The target is the Thoeris anti-defense 2-like domain-containing protein from Enterocloster.

Target sequence: MIFKEAYEALKQGADIKRPSWKGFWRKEDETIVMYCKDGSKVPFMETECIFVDIDHMMADDWEIVDWDSITGLDVSTFTFGEAISRMKRGERVARKGWNGRNQYIQLATNISYIDADGNAVNVEHEAIGNKAIAFVGTSGVQMGWLASQADMLAEDWVLVE

Starting binder sequence: NNERLEELFYKLLYGSEGEEEYARVARELLDELERRFGKEPTADAQEIVKRAFYRVMRRLMRQ

Computed backbone of the complex, before any changes:
Amino acid sequence: MIFKEAYEALKQGADIKRPSWKGFWRKEDETIVMYCKDGSKVPFMETECIFVDIDHMMADDWEIVDWDSITGLDVSTFTFGEAISRMKRGERVARKGWNGRNQYIQLATNISYIDADGNAVNVEHEAIGNKAIAFVGTSGVQMGWLASQADMLAEDWVLVE
Amino acid sequence: NNERLEELFYKLLYGSEGEEEYARVARELLDELERRFGKEPTADAQEIVKRAFYRVMRRLMRQ
Repeated sequence: MIFKEAYEALKQGADIKRPSWKGFWRKEDETIVMYCKDGSKVPFMETECIFVDIDHMMADDWEIVDWDSITGLDVSTFTFGEAISRMKRGERVARKGWNGRNQYIQLATNISYIDADGNAVNVEHEAIGNKAIAFVGTSGVQMGWLASQADMLAEDWVLVE
Repeated sequence: NNERLEELFYKLLYGSEGEEEYARVARELLDELERRFGKEPTADAQEIVKRAFYRVMRRLMRQ
């Protein structure tokens, strides 16, 4: 497609690239951000050579990135730090490699439970540390998910739903 | 001074209808860039062009 058509798709949230690129262009705020093959993110105003970028706009081979078919540069993923921030906003996150879309972690708050004697504990939610990361799996919920070093250093975290 | 560049960028991103008009606008833009800045543009030329494009892009992205 010509750049004008790709630009319209970009304005609506699509990522756009030329066929030979490992990188792509994405709308962030009111600008184009160039996601380069080396992993760098370059806002359009910070480009090294605008004339090269304009030359790309003259091409008619622009395409919309199909993330389901592309594995070399994945930007739907984020670090564990971003995963924590997303959970604090009430979002669900998972490692990309976790099988089944029903496996995720989320922040649990206002936690109470029934003890072995049948007593409700912390029903007024006054206890310090009234928050935990819950792992939701195929067989139920694990309150108090234990992050491994691999989980904390991972960059393949994704949003669930 | 930048009115011509901004007009051409506007036509490139919004105002052109179909591939023929787009290709004509694209050629006009390349010719205007070469006319004003030559074939080996300076850092100052790049800043002028970035600002012109950014103004048009920002206007069109405000929806």

Every structure and outcome here reflects a computer's prediction, not a laboratory measurement.

Does the binder mutation A45V cost any predicted binding? Yes, binding is expected to weaken. In helix 3, A45 has no steady target contact. Valine only grazes target F51, while binder Q46 loses its packing on that ring, so the branched side chain may crowd its neighbor. The starting design remains the reference, the best design so far, from which each candidate is made and against which it is judged.

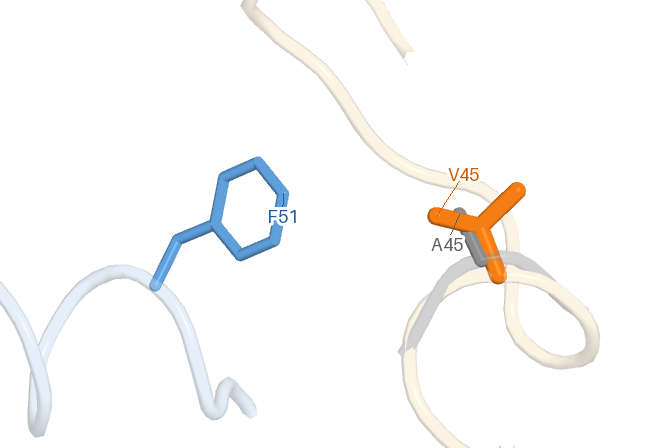
A45V beside target F51, with the old side chain gray, the new one orange and target residues blue. The close-ups each come from a single predicted structure, whose polar contacts are dashed; the text follows the consensus of the predictions, so the two can differ.

Is the candidate with A23L and Q46N predicted to bind more strongly? No, it appears comparable, and neither mutation is kept. Position 23 makes no steady target contact either way. Q46 packs on target C49, I50 and F51 and hydrogen-bonds to the I50 backbone. The shorter asparagine gives up that packing but bonds to the backbones of both E48 and I50, while binder A45 settles against target F51.

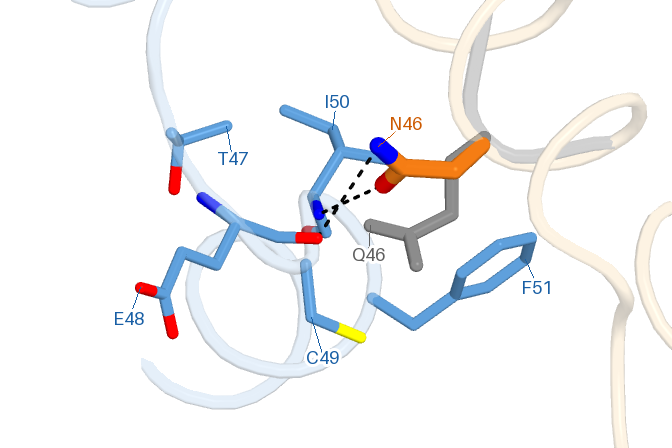
Q46N with target residues T47 through F51.

What does S16Q do to predicted affinity? It lowers it, so serine stays. This loop residue goes from brushing target K4 to forming a backbone hydrogen bond with it, a gain that does not explain the decline.

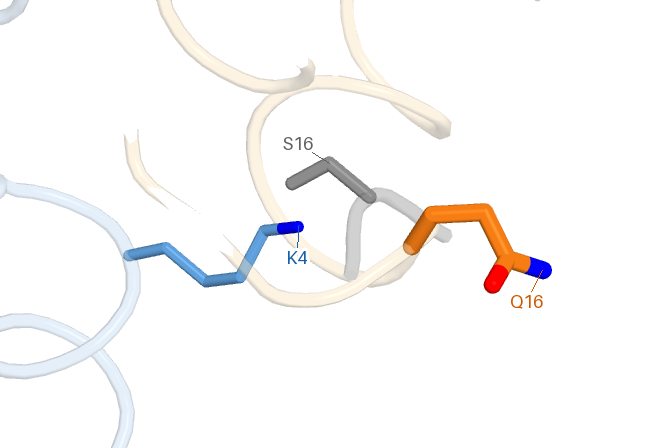
S16Q near target K4.

Does M57Q in the binder sacrifice predicted binding? No, it gains binding and becomes the reference. The helix 3 methionine packs on target Y7, T31 and I32, with a backbone hydrogen bond to Y7. Glutamine lets go of Y7, keeps the other packing, and hydrogen-bonds to T31 and the I32 backbone. Its amide probably suits the polar groups along this target strand.

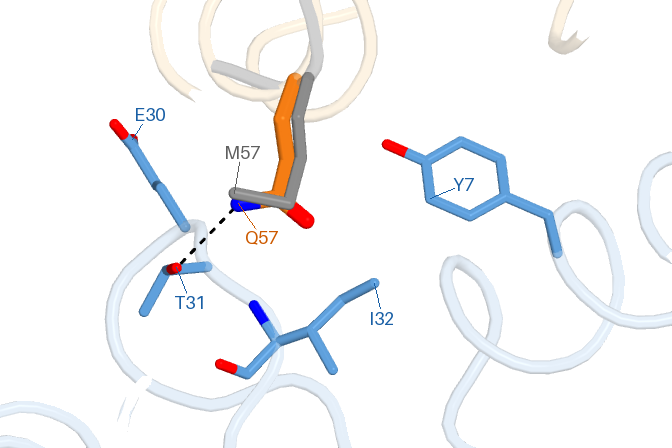
M57Q with target Y7, E30, T31 and I32.

Is the L13H candidate expected to bind more tightly? No, it appears far weaker and is dropped. L13, in helix 1, rests on target F3 and Y7, whereas the histidine version has no reliably predicted placement on the target. These aromatic rings seem to need a nonpolar partner.

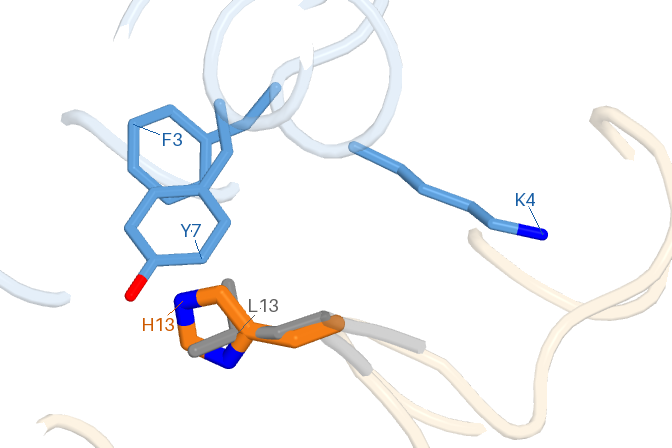
L13H with target F3, K4 and Y7.

How does A26I affect modelled affinity? It lowers it sharply, and alanine stays. Both residues pack on target M58 from helix 2, but binder E19 loses contact with target I2. Isoleucine branches close to the backbone and may fit this spot awkwardly.

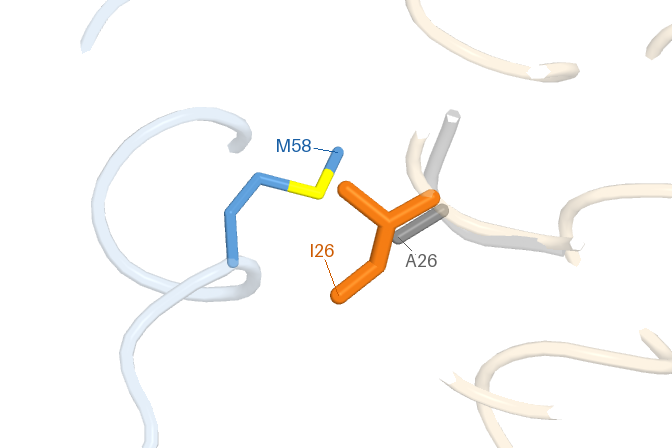
A26I next to target M58.

Is there a predicted binding cost to L33Y? Yes, a large one, so leucine is retained. Tyrosine packs on target F51 and I54 just as leucine does from helix 2, and binder L29 gains contact with target M58. The contacts leave the loss unexplained, though a bulky ring with a hydroxyl may suit this hydrophobic patch poorly.

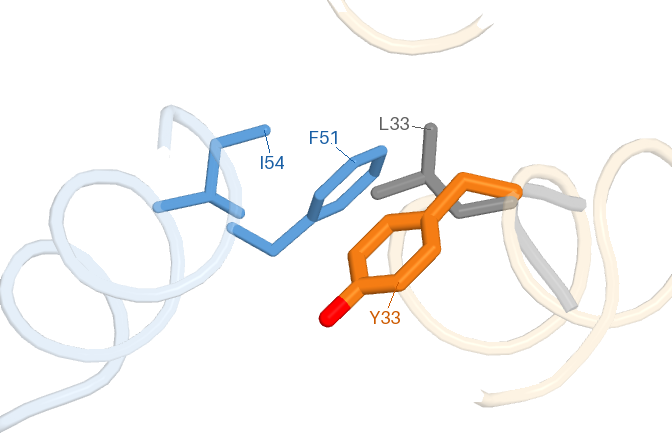
L33Y against target F51 and I54.

Is the A26M candidate predicted to bind more strongly? Yes, it appears stronger and takes over as the reference. Methionine keeps alanine's packing on target M58, and binder Y22 shifts its hydrogen bond from the backbone of target M57 to that of K4. Binder E19 again leaves target I2, so that loss alone cannot explain isoleucine's result. A flexible, unbranched chain probably fits where a branched one struggles.

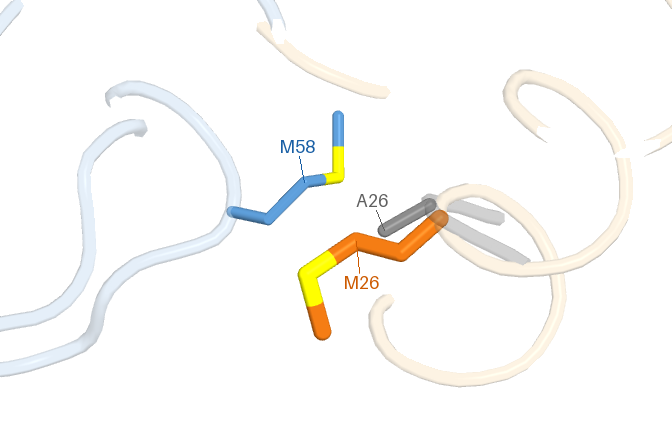
A26M next to target M58.

What do L60A and M61V together do to computed affinity? They reduce it greatly and are discarded. Near the end of helix 3, L60 lies on target Y7, and M61 spans target Y7, K11, K27, E30 and T31. With both shortened, no dependable bound arrangement emerges. Lost coverage of Y7 is a plausible cause, but neither mutation can be singled out.

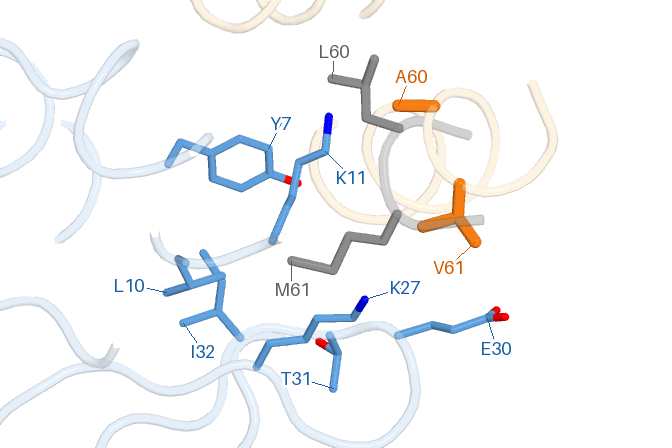
M61V and L60A, overlaid on the earlier design's pose, with target Y7, K11, K27, E30 and T31.

Does E47R cost anything in predicted binding? No, binding holds, and the reference is unchanged. The helix 3 glutamate only skims target M45, and arginine makes no steady contact. A position so peripheral apparently tolerates either charge.

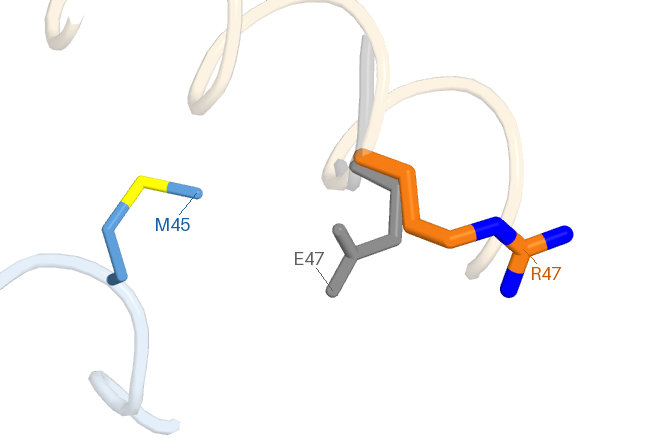
E47R near target M45.

Is the F53L candidate modelled as a stronger binder? No, it appears weaker and is set aside. From helix 3, F53 packs on target I32, F44 and M57, but leucine reaches only F44. Binder Q57 also loses its packing on target T31. Despite new contacts from helix 2, the smaller side chain seems to leave this hydrophobic site underfilled.

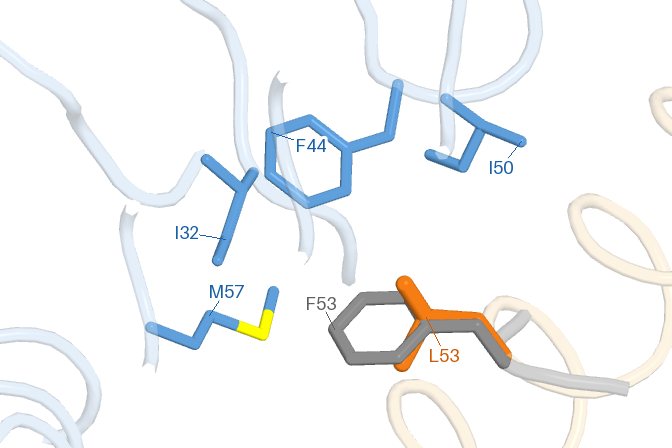
F53L with target I32, F44, I50 and M57.

What does F53H do to expected affinity? It lowers it steeply, so phenylalanine stays. Histidine keeps target F44 and M57 but misses I32, and binder F9 and L33 both come away from target I54. Together with the leucine result, this suggests that the site needs both size and nonpolar character.

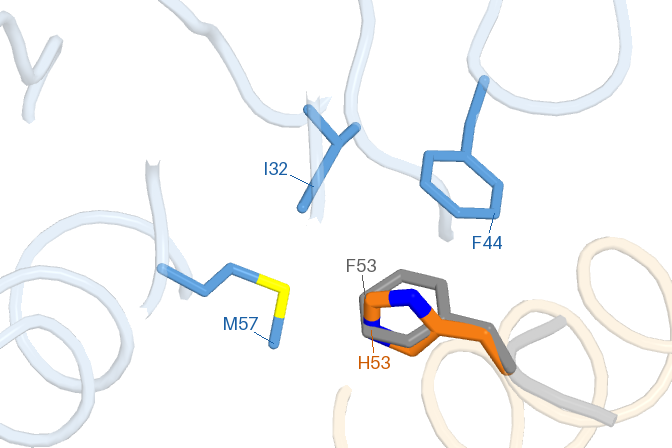
F53H with target I32, F44 and M57.

Does M61Y give up any predicted binding? Yes, a great deal, and it is not kept. Tyrosine preserves methionine's packing on target Y7, K11, K27 and E30 but misses T31. Binder Q57 also stops packing on T31, and binder F37 leaves target F51. The rigid ring may nudge the binder out of position.

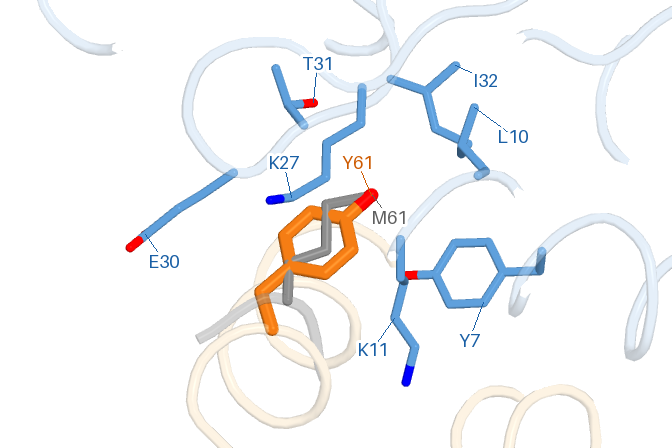
M61Y with target Y7, K11, K27, E30 and T31.

Is the candidate with L13V and Q46K predicted to bind more strongly? No, it appears much weaker and is abandoned. The mutations shorten the side chain facing target F3 and Y7 and put a charge in the position facing target C49, I50 and F51. The complex cannot be modelled with confidence, and either change could be responsible.

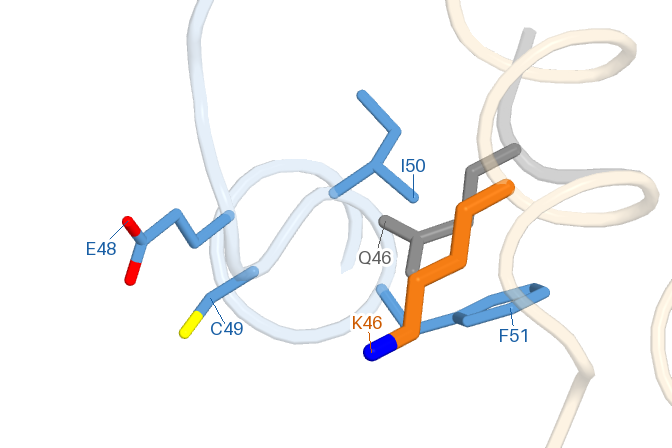
Q46K with target residues E48 through F51.

What do Q46N and Y54M do to predicted affinity? They raise it, and both enter the reference. N46 again trades glutamine's packing for hydrogen bonds to the backbones of target E48 and I50. In helix 3, M54 keeps tyrosine's contact with target M45 but not T31. Binder A45 gains target F51 and binder F53 gains target I50, while binder R58 loses its salt bridge to target E30. Helix 3 may sit more snugly, but neither mutation is tested alone, so the credit belongs to the pair.

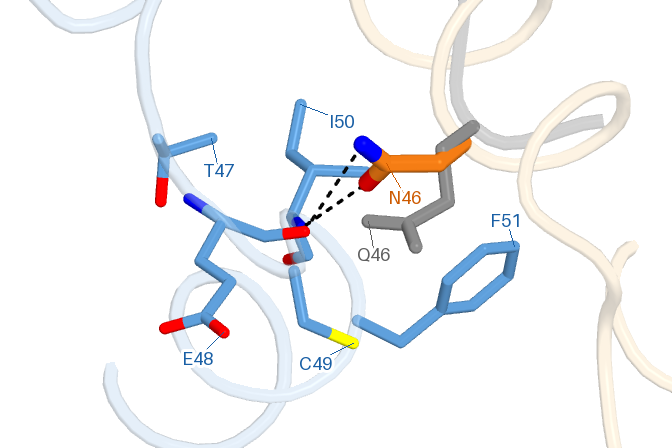
Q46N with target residues T47 through F51.

Do L13Q and N46W carry a predicted cost in binding? Yes, a severe one, and neither is adopted. Polar glutamine replaces the leucine on target F3 and Y7, and bulky tryptophan replaces the asparagine bonded to the backbones of target E48 and I50. No trustworthy complex is predicted, and the two effects cannot be separated.

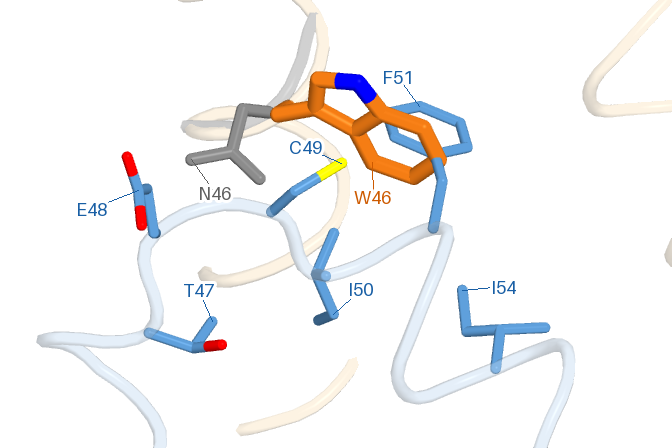
N46W, overlaid on the earlier design's pose, with target T47 through F51 and I54.

Is the Y14L candidate expected to hold the target more tightly? No, it appears weaker, so tyrosine remains. In the loop after helix 1, Y14 makes a backbone hydrogen bond to target K4, which leucine merely grazes. Binder L60 also loses its backbone bond to target K11. Tyrosine may help indirectly, by shaping the loop.

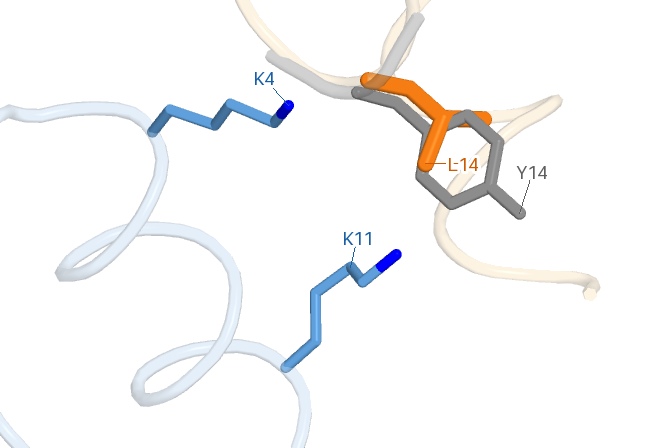
Y14L with target K4 and K11.

How does P41V change predicted affinity? It lowers it, and proline is kept. Both residues pack on target F51 from the loop before helix 3, but binder L12 loses target M57 and M58 as helix 2 contacts rearrange. Proline's rigidity may help keep the helices aligned.

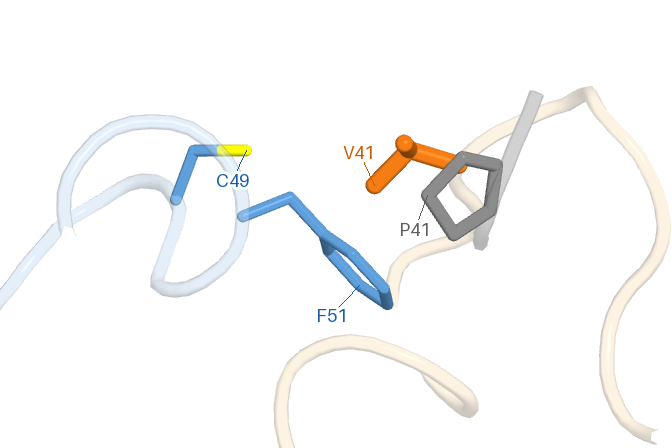
P41V with target C49 and F51.

Do P41N and N46T cost any modelled binding? Yes, the loss is large, and the reference stands. N41 still packs on target F51, while T46 packs on target I50 in place of asparagine's hydrogen bonds to the E48 and I50 backbones. Binder F9 loses target I54, and binder L12 loses target M57 and M58. A looser loop and the missing bonds could both contribute.

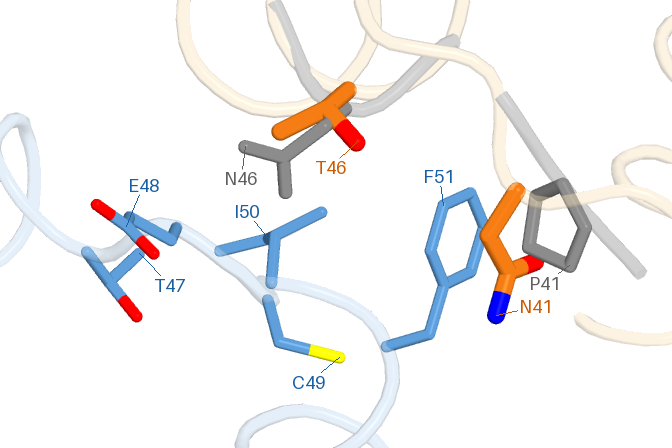
N46T and P41N with target residues T47 through F51.

The best design overall carries A26M, Q46N, Y54M and M57Q. It is predicted to bind far better than the starting design, with a confidently modelled interface.

Final binder sequence: NNERLEELFYKLLYGSEGEEEYARVMRELLDELERRFGKEPTADANEIVKRAFMRVQRRLMRQ

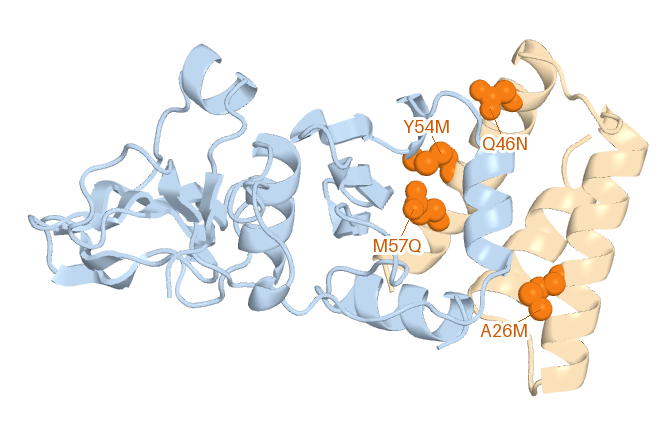
The whole final complex, with the target pale blue, the binder pale orange and side chains that differ from the start as orange spheres.

The predictions favor closely fitted nonpolar side chains over the target's hydrophobic surface. In the binder, that means leucine at 13 against target F3 and Y7, methionine at 26 against target M58, leucine at 33 against target F51 and I54, and phenylalanine at 53 among target I32, F44, I50 and M57. Binder L60 and M61 cover target Y7 and its surroundings.

Amides are favored where the target offers hydrogen-bonding partners: binder Q57 at target T31 and I32, and binder N46, in combination with M54, at the backbones of target E48 and I50. The binder's loops do best with Y14, S16 and P41 left in place.

The predictions disfavor histidine at binder positions 13 and 53, leucine at 53, tyrosine at 33 and 61, isoleucine at 26, valine at 45, and shortening 60 and 61 together. A side chain's shape and polarity appear to matter even when it keeps the same target contacts.